# An antibody Fv against ribosomal protein uL30

A loop tryptophan, surrounded by heavy-chain residues, marked this site on large ribosomal subunit protein uL30 (rpl30) from Saccharolobus islandicus. All structures and binding effects described here came from computational prediction, not laboratory measurement.

Target sequence: MVELLGIIRIRGWAKAPWYINETLEMLRLRYNFNTMMYPKTSQILGMLNKVSPYVTWGEIDPDTLKLLIIKRLETAKGDKVSDSYVKEVLKIENIDTMVKQLYEGKIYLHKLDQYFKLPIRLHPPKGGFKGSVKRPYKNKGEFGYRGDKINELMRRMM

Starting Fv: VH: QVQLVESGGGVVQPGRSLRLSCTASGFTFDDYAMHWVRQAPGKGLEWVAAIAYYGSVKWYAESVKGRFTISRDNSKNILFLQMDSLRLEDTAVYYCARDFWEGYYFDYWGQGTLVTFSS VL: DIQMTQSPSSVSASVGDRVTITCRASQGISDWLAWYQQKPGKAPKLLIYAASDLQSGVPSRFSGSGSGSDFTLTISSLQPEDFATYYCQQRNEWPLTFGGGTKVEHK

Residues labelled heavy or light belong to the antibody, and all others to the target. Numbering is sequential along each chain and follows no antibody scheme.

In the starting model, all three heavy CDRs met that tryptophan, Trp13. Heavy Asp30 and Asp31 formed salt bridges with Lys134, while CDR-H3 and the light chain covered the stretch from Arg121 to Pro124. Each design was built from, and compared with, the best one so far, called the parent.

## CDR-H3 and CDR-L3 at the target loops

Heavy Phe100His together with heavy Tyr104Ser was predicted to impair binding severely. In the parent, heavy Phe100 lay against Pro124 and heavy Tyr104 against Trp13. The new design could not be placed reliably on the target, so there were no contacts to compare. Changing two aromatic contacts at once may have been the cause, and the pair was dropped.

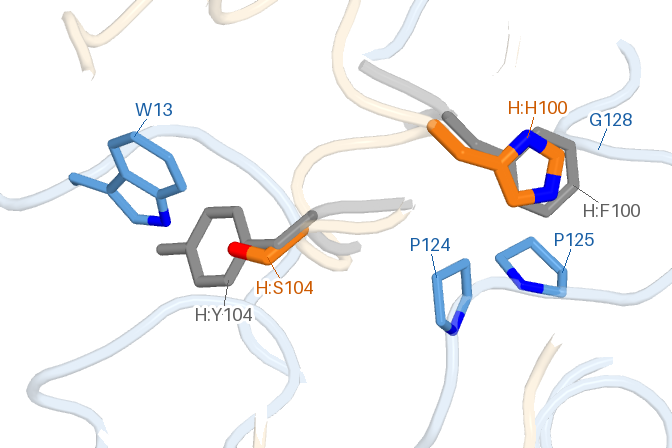
Heavy Phe100His and Tyr104Ser near target Trp13, Pro124, Pro125 and Gly128, with old side chains in gray, new ones in orange and target residues in blue. Each close-up shows one of several predicted models, with close polar atoms joined by dashes; the discussion ignores those that don't recur across predictions.

With heavy Phe100His and heavy Tyr104Leu installed, the modelled Fv was probably an inferior binder. The histidine still rested on Pro124, but the leucine made no lasting contact with the target, and heavy Tyr105 came away from Pro124. New contacts from heavy Tyr54 and Val57 apparently did not compensate. Neither replacement could be blamed alone, and the parent stayed.

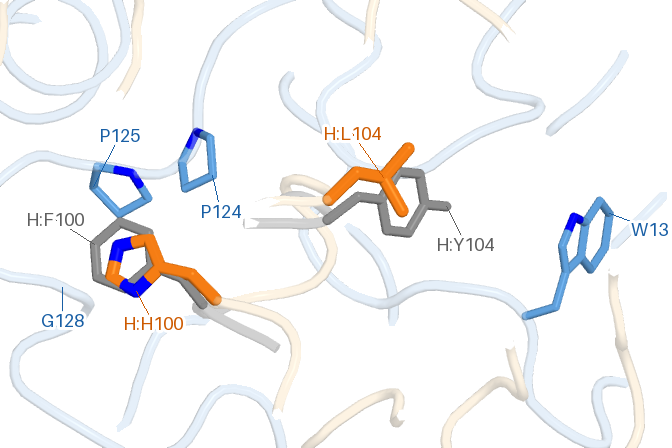
Heavy Phe100His and Tyr104Leu with target Trp13, Pro124, Pro125 and Gly128.

Carrying heavy Phe100Tyr and light Arg91Ala, the Fv was predicted to bind more strongly and became the parent. The tyrosine kept the ring against Pro124 and added hydrogen bonds to the backbone of Pro125, Gly127 and Gly128, which phenylalanine has no hydroxyl to make. Light Arg91 had held a positive charge near Arg121, whereas the alanine made a backbone hydrogen bond to it, although light Asn92 lost a hydrogen bond there. Both the hydroxyl and the relief of repulsion may have helped, but their effects were not separated.

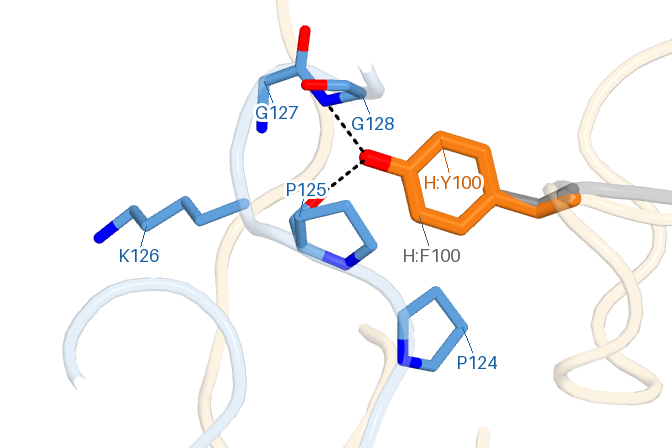
Heavy Phe100Tyr beside the target loop from Pro124 to Gly128.

## Aromatic side chains of CDR-H2 and CDR-H3

Edited by heavy Tyr54Ser, the Fv was expected to bind about as strongly as before. In this parent the tyrosine only grazed Arg11 and Lys134, and the serine only grazed Trp13. The ring therefore seemed to contribute little, and the replacement was not kept.

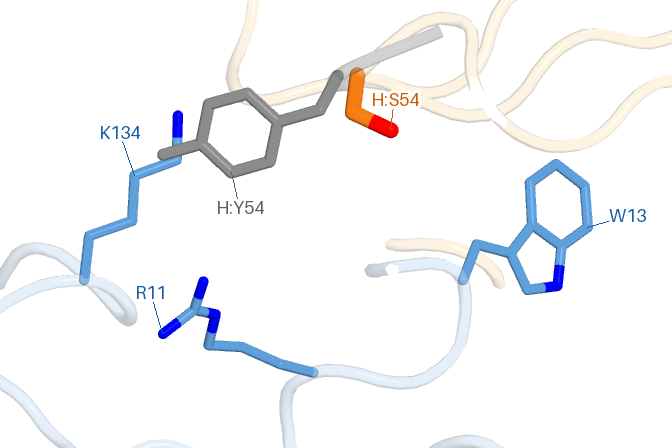
Heavy Tyr54Ser with target Arg11, Trp13 and Lys134.

Heavy Tyr100Ser greatly impaired predicted binding and was discarded. The model gave no dependable arrangement of the complex. Serine retains a hydroxyl, but it was presumably too short to cover Pro124 or reach the backbone that the tyrosine had bonded to.

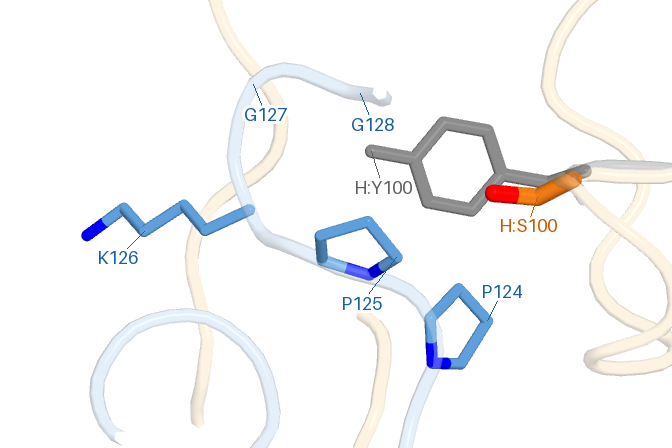
Heavy Tyr100Ser beside target residues Pro124 to Gly128.

With heavy Trp101Thr in place, the design was a far inferior binder in the model and was set aside. The tryptophan had leaned on Phe33 and Phe129, while the threonine reached only Phe33. Heavy Tyr100 also lost its hydrogen bonds to Pro125 and Gly128, suggesting that the large indole both filled hydrophobic space and steadied its neighbour.

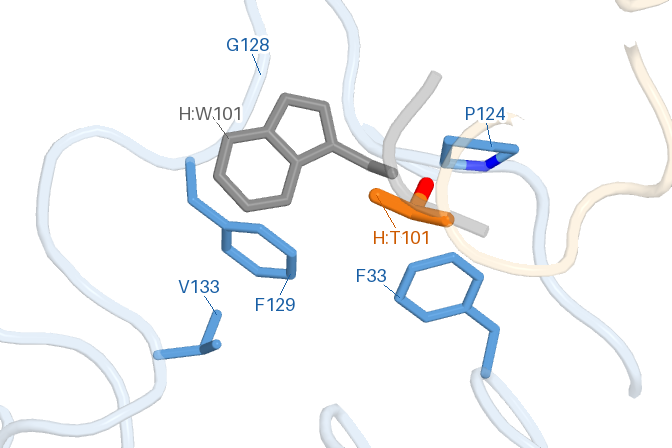
Heavy Trp101Thr with target Phe33, Pro124, Gly128, Phe129 and Val133.

Carrying heavy Tyr54Asp, the Fv was a stronger predicted binder and took over as the parent. Where the tyrosine had made only glancing contacts, the aspartate settled against Ala14. Heavy Tyr53 gained contact with Lys134, and heavy Trp101 with Val133. Since serine had made no difference, smaller size alone was an unlikely explanation. A negative charge may have suited the nearby Arg11, Lys15 and Lys134, though the aspartate formed no salt bridge.

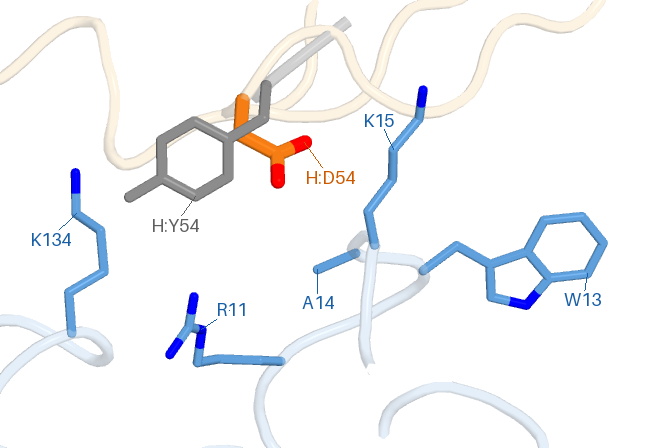
Heavy Tyr54Asp among target Arg11, Trp13, Ala14, Lys15 and Lys134.

## CDR-H1 and CDR-H2 beside Lys134 and Trp13

After heavy Val57Phe, the Fv was expected to bind about as strongly as the parent, which was retained. The valine had scarcely reached Trp13, whereas the phenylalanine lay across Trp13, Ala14 and Lys15. Further contacts appeared elsewhere, so the contacts did not explain the lack of benefit.

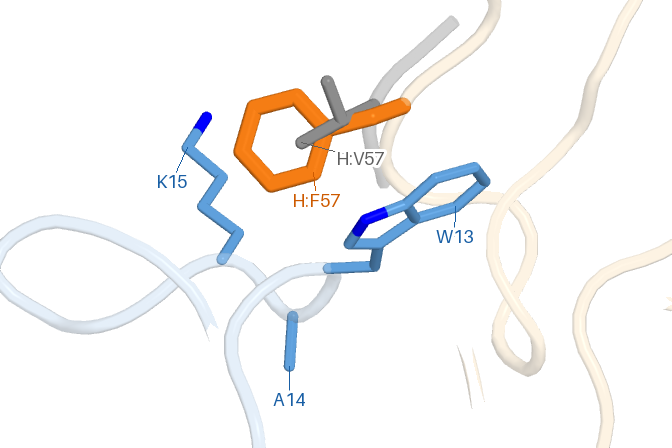
Heavy Val57Phe with target Trp13, Ala14 and Lys15.

Heavy Asp31Glu made no appreciable difference to computed binding and was not carried forward. The longer side chain gave up the salt bridge to Lys134 for packing and a hydrogen bond with Ser132. Light Asp53 gained a salt bridge to Lys126, while CDR-H3 lost some packing on Val133 and Pro124. The gains and losses plausibly cancelled.

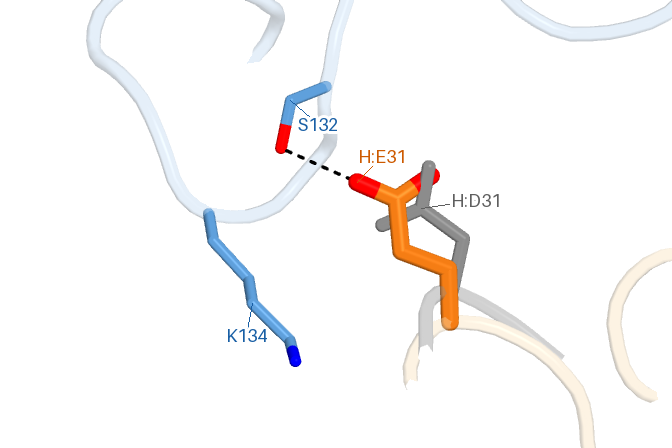
Heavy Asp31Glu with target Ser132 and Lys134.

With heavy Val57Trp installed, the design was modelled as a roughly equivalent binder, and the parent stayed. The indole rested against Trp13 and light Asp53 again paired with Lys126, but heavy Trp101 left Val133. As with phenylalanine, extra aromatic surface at this position seemed to offer little.

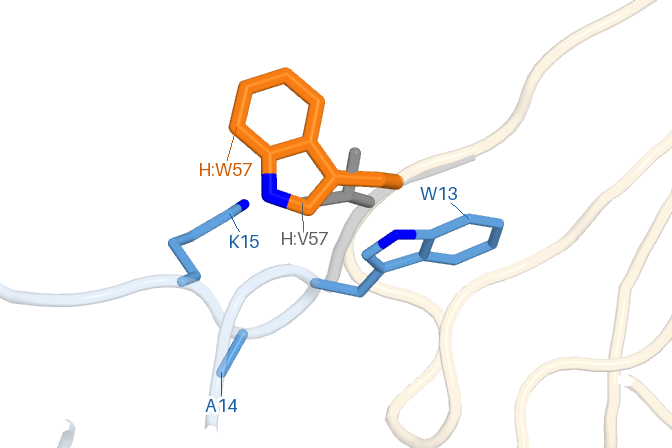
Heavy Val57Trp beside target Trp13, Ala14 and Lys15.

Carrying heavy Val57Asn, the Fv was predicted to be a stronger binder and became the parent. Unlike the valine, the asparagine hydrogen-bonded to the Trp13 backbone and lay against Lys15. Heavy His35 and Asp99 also closed in on Trp13, and light Asp53 formed its salt bridge to Lys126. That bridge had also appeared in designs with no gain, so the amide's backbone bond and the closer fit around Trp13 were likelier causes.

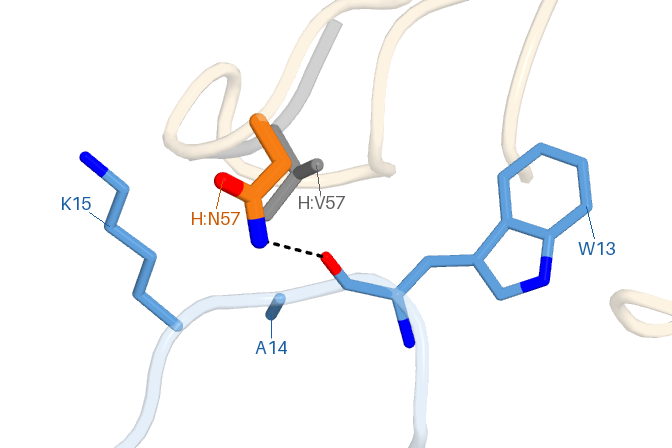
Heavy Val57Asn with target Trp13, Ala14 and Lys15.

## The Pro124 contact and the walls around Trp13

Edited by heavy Tyr100Ile, the Fv was expected to bind far less strongly, and the tyrosine was kept. Isoleucine still touched Pro124 but could not supply this parent's hydrogen bonds to the Pro125 and Gly128 backbone. Heavy Trp101 also lost contact with Gly128. Hydrophobic bulk seemed a poor substitute for a flat ring with a polar tip.

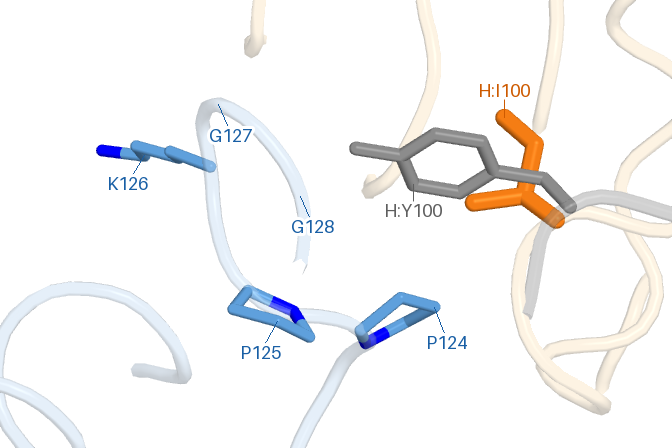
Heavy Tyr100Ile beside the target loop from Pro124 to Gly128.

Heavy Tyr104Gln left predicted binding essentially unchanged and was not adopted. Glutamine lay against Trp13 as the tyrosine had, perhaps because its flat amide could stand in for a ring. This position therefore did not appear to require an aromatic residue.

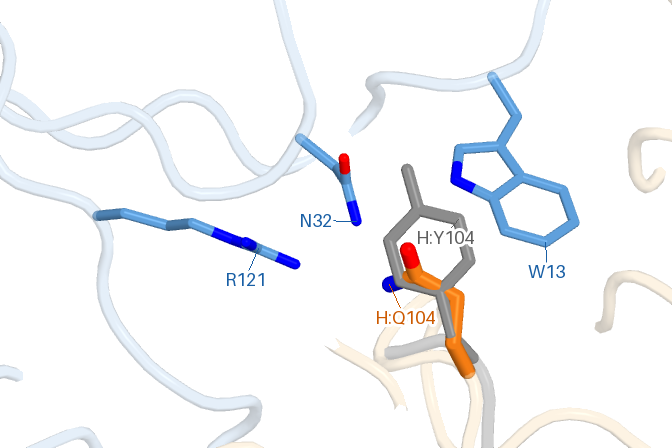
Heavy Tyr104Gln with target Trp13, Asn32 and Arg121.

With heavy Ala50Tyr and heavy Ala52Met installed, the Fv was a far inferior predicted binder, and both were rejected. Heavy Ala50 had sat just within reach of Trp13, and heavy Ala52 directly against it. The tyrosine found no stable contact, and the methionine merely brushed Gly12. The Fv shifted on the target, pulling heavy Ala33 and His35 off Trp13 and breaking the backbone hydrogen bond from heavy Asp30 to Lys134. One or both larger side chains probably crowded the space for Trp13.

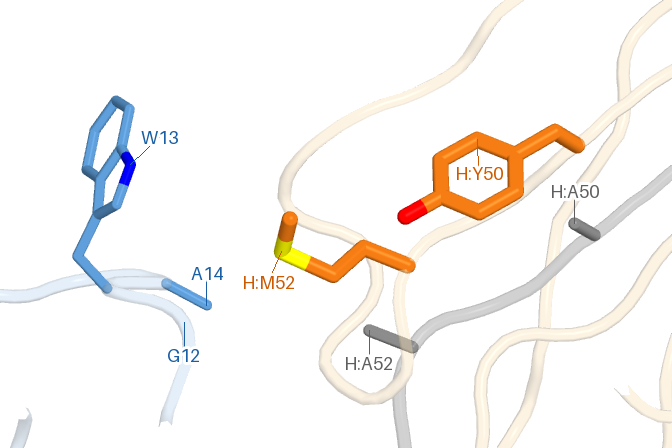
Heavy Ala50Tyr and Ala52Met with target Gly12, Trp13 and Ala14.

## The whole interface

The best design carried heavy Tyr54Asp, Val57Asn and Phe100Tyr with light Arg91Ala. Its interface was modelled with confidence, and it was predicted to bind far better than the starting Fv.

Final Fv: VH: QVQLVESGGGVVQPGRSLRLSCTASGFTFDDYAMHWVRQAPGKGLEWVAAIAYDGSNKWYAESVKGRFTISRDNSKNILFLQMDSLRLEDTAVYYCARDYWEGYYFDYWGQGTLVTFSS VL: DIQMTQSPSSVSASVGDRVTITCRASQGISDWLAWYQQKPGKAPKLLIYAASDLQSGVPSRFSGSGSGSDFTLTISSLQPEDFATYYCQQANEWPLTFGGGTKVEHK

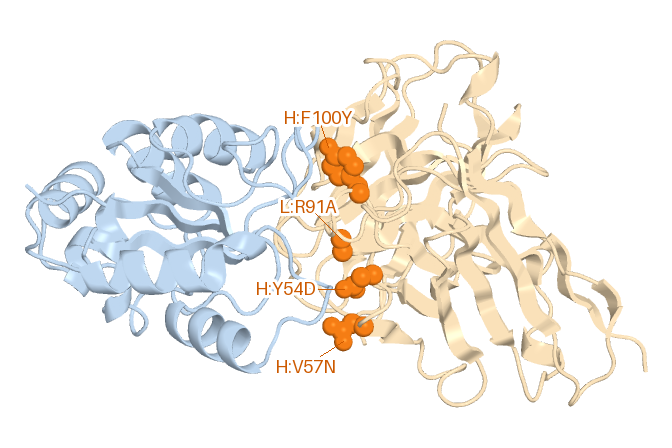
The whole final complex, with the target in pale blue, the Fv in pale orange and side chains that differ from the start as orange spheres.

Along the loop from Pro124 to Phe129, the predictions favored tyrosine at heavy 100, to cover the proline and bond to the backbone, with tryptophan beside it at heavy 101. Around Trp13 and Ala14 they favored short polar residues, aspartate at heavy 54 and asparagine at heavy 57, with alanines at heavy 50 and 52 leaving room. Heavy 104 accepted either tyrosine or glutamine against Trp13. Heavy Glu102, which bonded to the Gly12 and Trp13 backbone, and light Trp32, which covered Arg121 to His123, were never varied.

The favored design also met the target's positive charges with acidic residues: heavy Asp30 and Asp31 at Lys134, light Asp31 at Arg72 and light Asp53 at Lys126. A neutral light 91 near Arg121 looked preferable, although it was tested only in a pair. Large rings at heavy 57 brought no predicted gain. The changes to avoid, according to the models, were removing the rings at heavy 100 or 101 and enlarging heavy 50 and 52 together.